The target was an IPT/TIG domain-containing protein from Rhizobium, possibly a single domain of it.

Target sequence: MSKDKAEAEVKIDSLDPDPVEAPLFANKNFKIVGHGFSNKDLEVFISTDKKGSNKISEIKMSIDGHTTTTDDFLMVIAKPELGAPMKTVLWVAVELNGKFQDAKEGFKVV

Starting nanobody, numbered sequentially along the chain: QVQLVESGGGLVQAGGSLRLSCAASGRFFSDYTMGWFRQAPGKERDIVAAISNSPVKTYYADSVKGRFTISRDNAKNTVYLQMNSLKPEDTAVYYCNAVENDDDSPISYESWGQGTQVTVSS

Predicted structure:
Amino acid sequence: MSKDKAEAEVKIDSLDPDPVEAPLFANKNFKIVGHGFSNKDLEVFISTDKKGSNKISEIKMSIDGHTTTTDDFLMVIAKPELGAPMKTVLWVAVELNGKFQDAKEGFKVV
Amino acid sequence: QVQLVESGGGLVQAGGSLRLSCAASGRFFSDYTMGWFRQAPGKERDIVAAISNSPVKTYYADSVKGRFTISRDNAKNTVYLQMNSLKPEDTAVYYCNAVENDDDSPISYESWGQGTQVTVSS
């Protein structure tokens, strides 16, 4: 355990599948693998960059409330809406209490 | 789930027009987002146009913008694609798609038609 370092509490190791290919207008379930997912007040979103600086509001994201809570994976649902960037590889990002934690490249609207 | 039947495809000369229709059966057509996709041989299926309901919003791929128009008639449970100024590059099988999204469900239900061939000759 790192002491007093400003390290992220949530890490994304991989996406399942990789890449995630999400159809326009449809819900797409996928898994985020890593750690820290038992934390409360997580937000998952799609970003144009690896720092989560530009959230894409046209891709609706939610945590699938039907999954068993575990620390090492998170089931999520993406719904790309009109205006989402098409066929561009994007980043799956996570925040905890509004603070950016990590992002993983591998999301594409098809 | 809805059943979708496309019609209106065929052979047309470049510069010509076609109107595709997609008749939907099933309940709650007004809740569906409807779309047209196309697939040329050896290529991936690509979105062409889409139309939502409540509110009505439309999307067009850049390659068809200004030439194609998507519309819907909720009383007839039908979506249309008016294709003008057709080019040989528009040759493909065109598929109708319907997506039912329930805000209370993590799952969307997609339905696809069988496809209708559009061939644009020089």
């Amino acid at each position: 355990m790192s002491k007093d370092k400003a390290e992220a509490e949530v890490k994304i190791d991989s996406l399942d599948p990789d890449p995630v290919e999400a159809p326009l207008f449809a819900n797409k379930n996928f898994k985020i693998v890593g750690h820290g997912f038992s934390n409360k007040d997580l937000e998952v979103f799609i970003s144009t960059d690896k720092k989560g600086s530009n959230k894409i509001s046209e891709i609706k994201m939610s945590i699938d409330g039907h999954t068993t809570t575990t620390d090492d994976f998170l089931m999520v649902i993406a719904k790309p809406e009109l205006g989402a960037p098409m066929k561009t590889v994007l980043w799956v990002a996570v925040e905890l209490n509004g603070k950016f934690q990590d992002a993983k490249e591998g999301f594409k609207v098809v | 789930q809805v059943q979708l039947v496309e019609s209106g495809g065929g052979l047309v000369q470049a510069g010509g027009s076609l109107r595709l229709s997609c008749a939907a059966s099933g309940r709650f057509f007004s809740d569906y987002t409807m779309g047209w996709f196309r697939q040329a041989p050896g290529k991936e299926r690509d979105i062409v146009a889409a139309i939502s309901n409540s509110p009505v919003k439309t999307y067009y791929a850049d390659s068809v913008k200004g030439r194609f128009t998507i519309s819907r008639d909720n009383a007839k449970n039908t979506v249309y694609l008016q294709m003008n100024s057709l080019k040989p590059e528009d040759t493909a099988v065109y598929y109708c798609n319907a997506v039912e999204n329930d805000d209370d469900s993590p799952i969307s239900y997609e339905s696809w038609g069988q496809g209708t061939q559009v061939t644009v000759s020089s």

Every structure and outcome described here was computed, and none rests on a binding measurement.

The first candidate had glycine in place of the binder's Tyr59, a CDR2 residue that rested against target Leu24. It ranked worse than the starting design, which remained the incumbent. The complex could no longer be modelled reliably. Glycine has no side chain, so the likely cost was the loss of a broad ring covering a hydrophobic target loop.

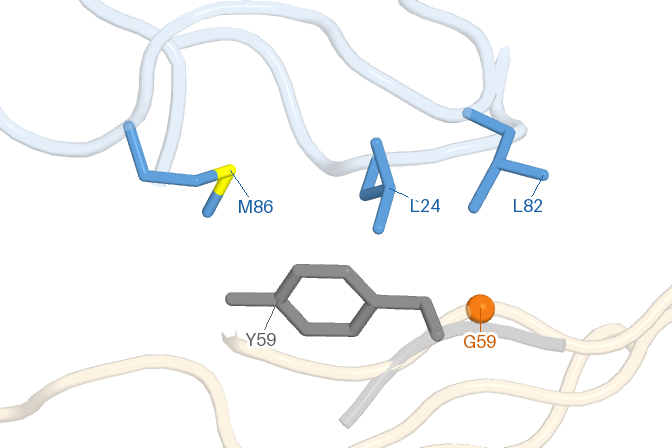
Glycine in place of binder Tyr59, with the old side chain in gray, the new residue in orange and target Leu24, Leu82 and Met86 in blue. Only one of the repeated predictions is pictured each time, with dashes for its possible hydrogen bonds; a bond that most other predictions lack is treated as absent in the text.

The next carried valine in place of Lys57, a CDR2 residue with no consistent target contact. The substitution was predicted to be very harmful. The binder's position became uncertain, and since the lysine had no evident partner, lost contacts did not explain the result.

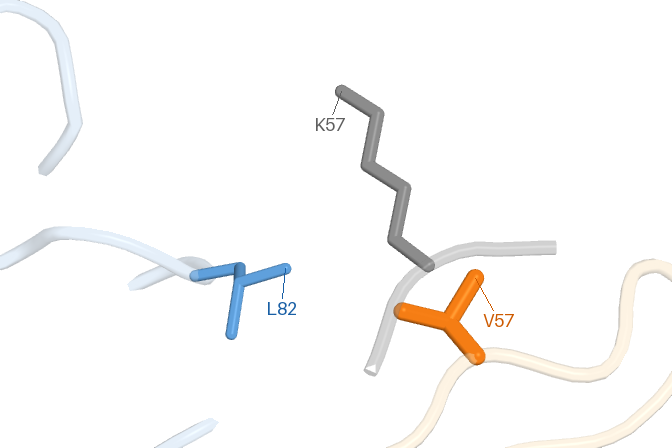
Valine in place of binder Lys57, beside target Leu82.

Aspartate was tried in place of Val56, also in CDR2 and without a regular partner on the target. This was predicted to be harmless but brought no gain, and the incumbent was kept. The aspartate made no lasting contact either, suggesting that the position lay far enough from the interface to accept a charge.

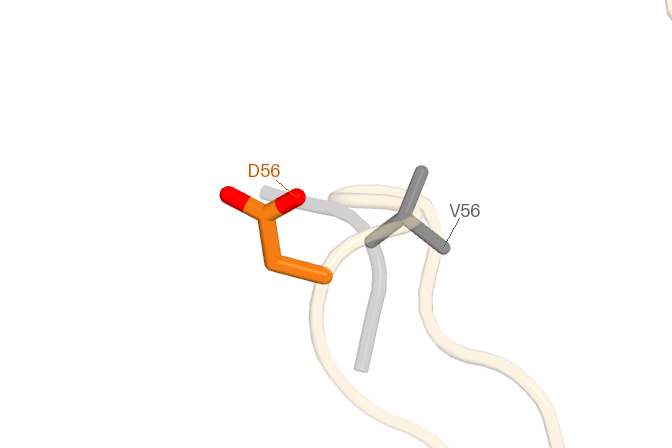
Aspartate in place of binder Val56, with no target residue near enough to draw.

One candidate combined lysine in place of Ser52 in CDR2 with glycine in place of Asn101 and isoleucine in place of Ser105 in CDR3. Neither serine engaged the target consistently, whereas Asn101 hydrogen-bonded to the backbone of target Phe25. The candidate was far inferior by the score. No dependable binding geometry emerged. Removing the asparagine's amide was a plausible cause, but it could not be separated from the other substitutions.

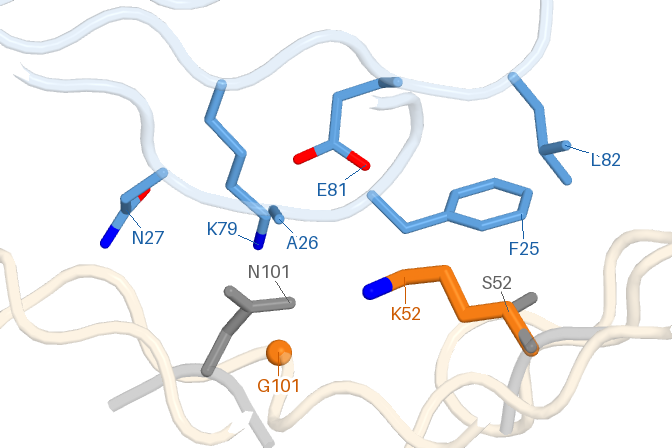
Glycine in place of binder Asn101 and lysine in place of Ser52, with target Phe25, Ala26, Asn27, Lys79, Glu81 and Leu82.

Another had isoleucine in place of Ala50 and tryptophan in place of Lys57 in CDR2, plus histidine in place of Ile107 in CDR3. Of the original residues, only Ala50 lay steadily against the target, at Phe25. The modelled interface deteriorated sharply, and the new side chains could not be placed with confidence. Added bulk may have crowded Phe25, although no single substitution could be blamed.

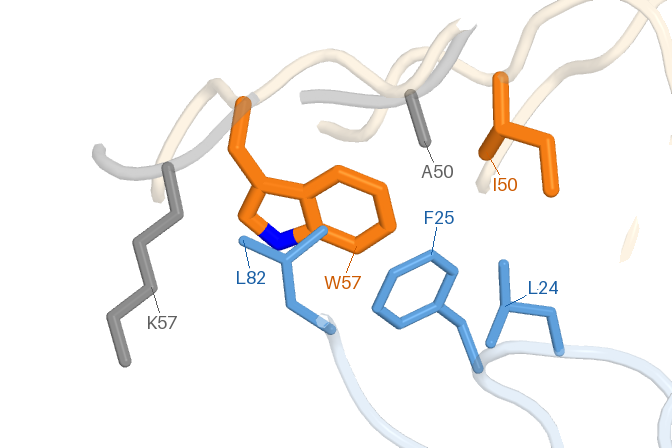
Isoleucine in place of binder Ala50 and tryptophan in place of Lys57, with target Leu24, Phe25 and Leu82.

Leucine was then tested alone in place of Ile107, which had no persistent target contact. The predicted effect was neutral, leaving the incumbent unchanged. The leucine only grazed target Asn29, so exchanging these similar hydrophobic side chains apparently altered little.

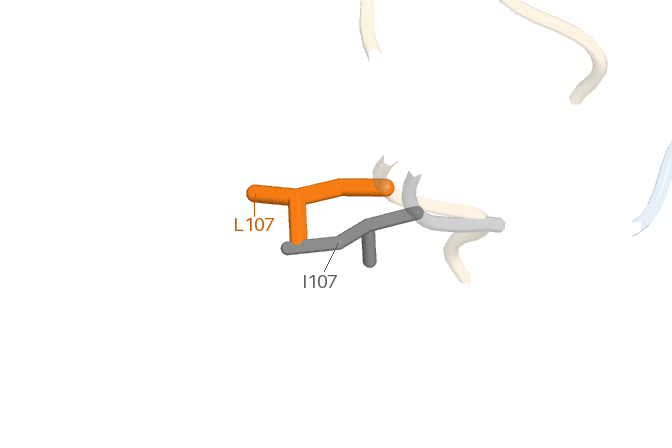
Leucine in place of binder Ile107, with no target residue within drawing range.

The following candidate had aspartate in place of Ala50, whose methyl group met target Phe25. It ranked worse, and its docking was uncertain. A carboxylate pressed against an aromatic ring would give up water without gaining a compensating partner, which probably made it a poor fit here.

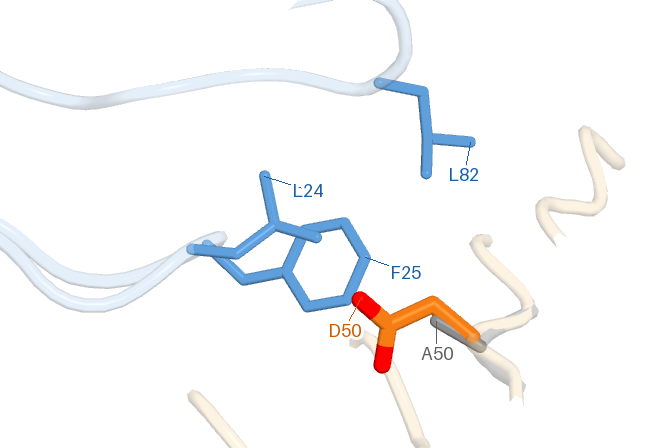
Aspartate in place of binder Ala50, near target Leu24, Phe25 and Leu82.

Position 57 was revisited with isoleucine in place of the lysine, which lacked a stable target partner. The predicted effect was strongly negative. As with valine, no trustworthy complex was obtained. Both residues branch at the beta carbon, a shape that may have suited this part of CDR2 poorly.

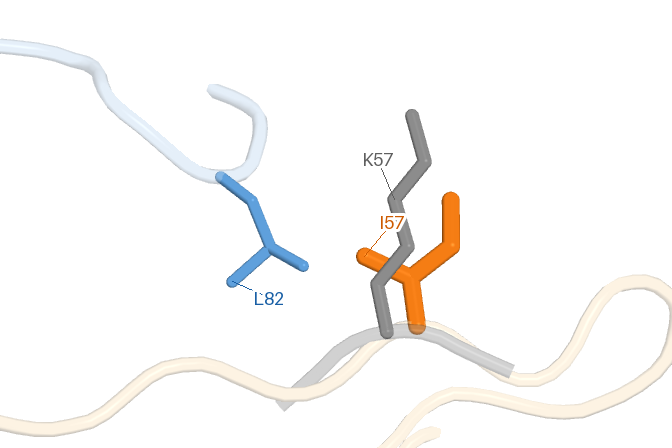
Isoleucine in place of binder Lys57, beside target Leu82.

Serine in place of Ala50, isoleucine in place of Tyr59 and phenylalanine in place of Ile107 were introduced together. Ala50 had touched target Phe25 and Tyr59 target Leu24, while Ile107 had no settled contact. This candidate ranked far below the incumbent, with its orientation on the target unresolved. Disturbing the CDR2 contacts with adjacent hydrophobic target residues could have been responsible, though the individual contributions were unknown.

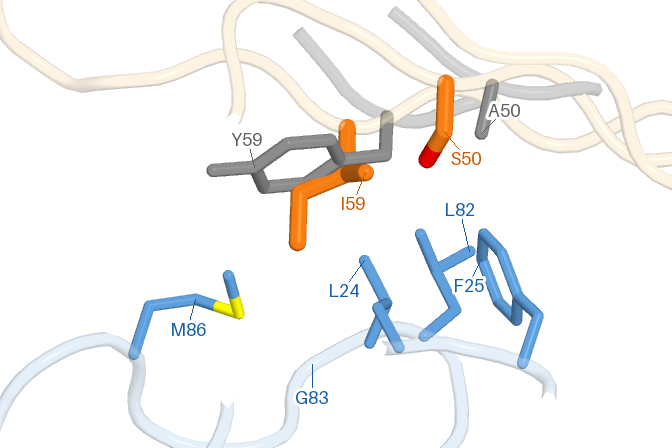
Isoleucine in place of binder Tyr59 and serine in place of Ala50, with target Leu24, Phe25, Leu82, Gly83 and Met86.

Lysine in place of Tyr59 exchanged the ring lying on target Leu24 for a flexible, charged chain. It was predicted to be severely harmful, and the model offered no reliable contacts. Together with the glycine result, this suggested that the site favored a broad, uncharged surface, for which length alone was no substitute.

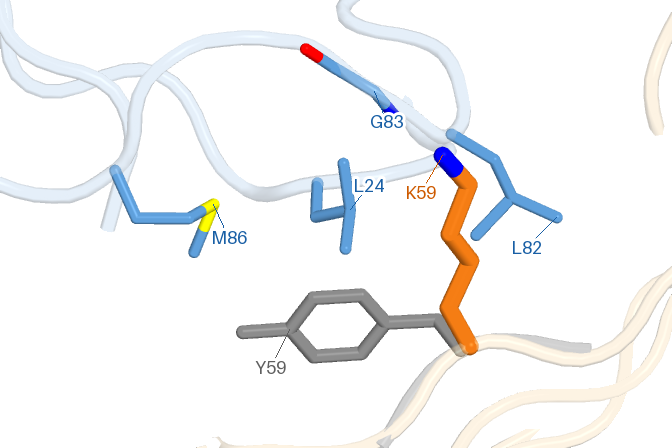
Lysine in place of binder Tyr59, with target Leu24, Leu82, Gly83 and Met86.

A further candidate had tyrosine in place of Lys57, which had not held the target steadily. It was about level with the incumbent by the score and was not adopted. The tyrosine settled against target Phe25 without a net benefit. The positive charge at 57 therefore seemed dispensable, and the tolerance of tyrosine, which like lysine is unbranched at the beta carbon, fitted an explanation based on shape.

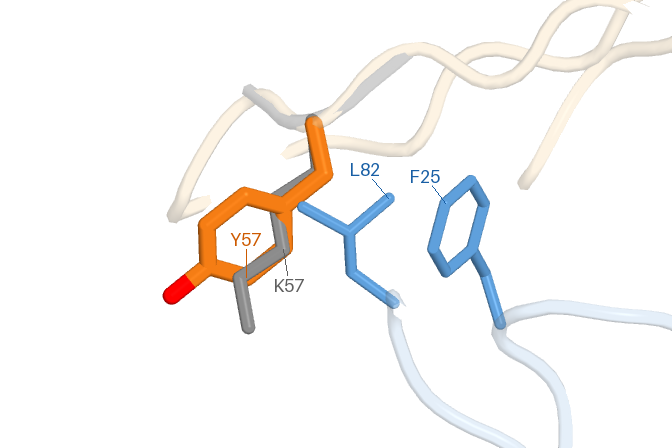
Tyrosine in place of binder Lys57, with target Phe25 and Leu82.

In CDR1, valine was put in place of Thr33, which lay against target Phe25. The modelled interface improved greatly, and this candidate became the incumbent. Valine met the same ring. The residues are nearly identical in shape, but valine has a methyl group where threonine has a hydroxyl, so the gain probably came from giving Phe25 a wholly nonpolar neighbor.

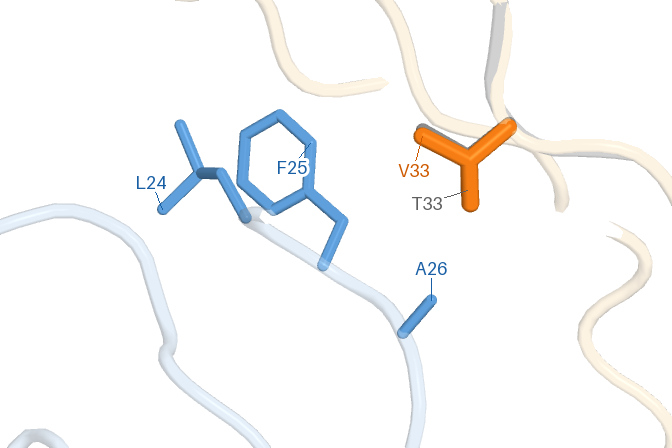
Valine in place of binder Thr33, with target Leu24, Phe25 and Ala26.

On the Val33 background came alanine in place of Ile51, glutamate in place of Ser52 and asparagine in place of Ser105. In this incumbent, Ile51 brushed target Phe25, Ser52 now rested on it, and the backbone of Ser105 hydrogen-bonded to target Asn27. The combination ranked much worse. Ala51 still skimmed Phe25, while Glu52 lay on the ring and formed a salt bridge with target Lys79, but also approached the like-charged target Glu81. Asn105 had no stable contact. Elsewhere, binder Asn101 gained a hydrogen bond to the Asn27 backbone, and framework Phe37 left target Val110. Repulsion and lost contacts may together have outweighed the gains, but no substitution was isolated.

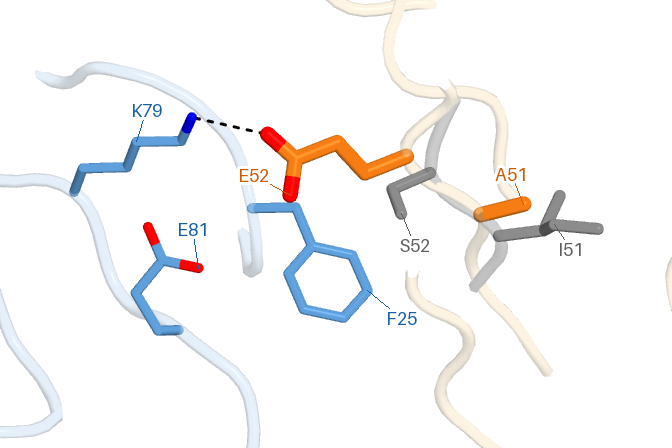
Glutamate in place of binder Ser52 and alanine in place of Ile51, with target Phe25, Lys79 and Glu81.

The next candidate had arginine in place of Tyr59, phenylalanine in place of Asn101 and lysine in place of Pro106. Tyr59 by then covered target Leu24, Phe25, Leu82 and Met86, Asn101 bonded to the Phe25 backbone, and Pro106 lay against target Asp64 and Ile77. The predicted effect was heavily negative, and no well-defined complex remained. A charge on the hydrophobic patch and the loss of the hydrogen-bonding amide were both credible causes.

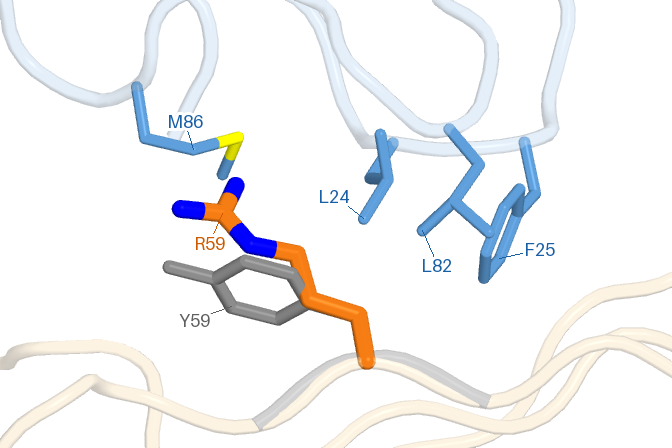
Arginine in place of binder Tyr59, with target Leu24, Phe25, Leu82 and Met86.

Leucine in place of Ser52 was combined with glycine in place of Pro106 and threonine in place of Ile107. Ser52 had adjoined target Phe25, Pro106 had met target Asp64 and Ile77, and Ile107 had no regular partner. The candidate was superior by the score and replaced the incumbent. Leu52 lay against Phe25, Gly106 lightly touched target Asn27, Lys28, Asn29 and Ile77, and the Thr107 backbone hydrogen-bonded to Asn27. Binder Asn101 gained a hydrogen bond to the backbone of Asn27, and binder Asp103 also bonded to that residue. Framework Ile47 reached target Leu24, whereas binder Phe37 and Val99 lost target Val110 and Pro23, respectively. Leucine may have buried Phe25 better while a more flexible CDR3 settled around Asn27, but the credit belonged to the set.

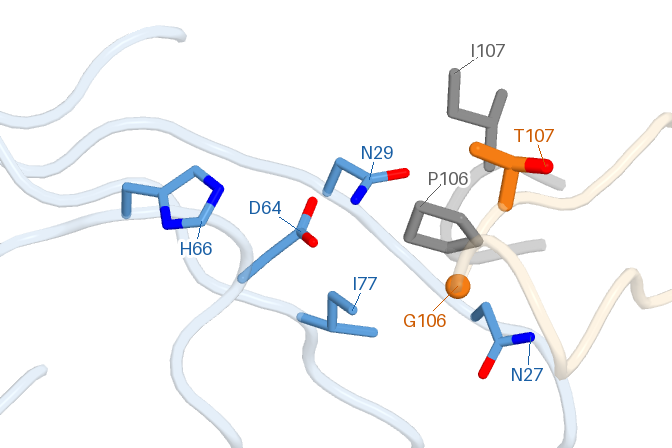
Glycine in place of binder Pro106 and threonine in place of Ile107, with target Asn27, Asn29, Asp64, His66 and Ile77.

Isoleucine was then tried in place of Val99, a CDR3 residue resting on target Ala26. The substitution was predicted to be helpful and was carried forward. Ile99 kept the Ala26 contact and also reached target Pro23, so its extra carbon probably filled a small nonpolar gap.

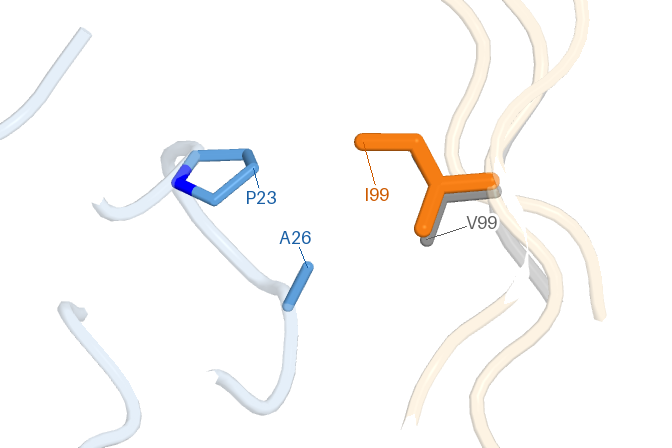
Isoleucine in place of binder Val99, with target Pro23 and Ala26.

Lysine was tested in place of Tyr109, a CDR3 residue with no sustained target contact. The candidate ranked about the same, and the incumbent stood. The lysine also stayed clear of the target, which likely explained why so different a side chain mattered so little.

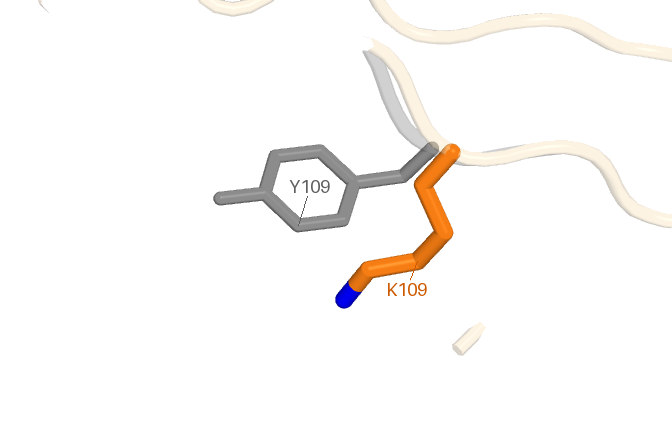
Lysine in place of binder Tyr109, with no target residue close enough to show.

The best design overall carried Val33, Leu52, Ile99, Gly106 and Thr107. It ranked far better than the starting nanobody, and its interface was predicted with confidence.

Final sequence: QVQLVESGGGLVQAGGSLRLSCAASGRFFSDYVMGWFRQAPGKERDIVAAILNSPVKTYYADSVKGRFTISRDNAKNTVYLQMNSLKPEDTAVYYCNAIENDDDSGTSYESWGQGTQVTVSS

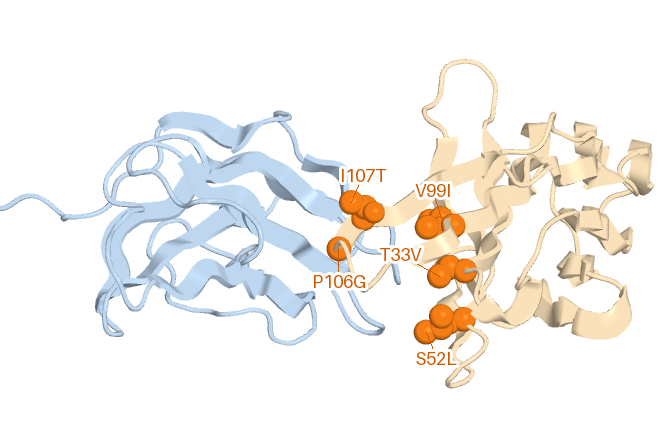
The final complex, with the target in pale blue, the binder in pale orange and the side chains that differ from the start as orange spheres.

The predictions favored a binder that enclosed the target loop from Leu24 to Asn27, with nonpolar surface around Phe25. That ring was met by binder Val33, Ala50, Leu52, Lys57 and Tyr59, with valine at 33 the clearest single gain. Tyrosine was preferred at 59, where it also covered target Leu24, Leu82 and Met86, and isoleucine at 99 suited target Pro23 and Ala26.

The polar contacts in the favored model came mainly from CDR3. Binder Asn101 hydrogen-bonded to the backbone of target Phe25 and Asn27, while binder Asp103, Ser108 and the Thr107 backbone also engaged Asn27, in a loop with glycine at 106. Asp103 paired with target Lys79. From the framework, Asp46 formed a salt bridge with target Lys87 and Ile47 rested on target Met86, although neither was varied.

The predictions disfavored aspartate at binder position 50, glycine or lysine at 59, and valine or isoleucine at 57. Glutamate at 52 and replacements of Asn101 appeared only in poorly ranked combinations, so they warranted more tentative caution. Positions 56 and 109 each accepted a charge with little predicted effect.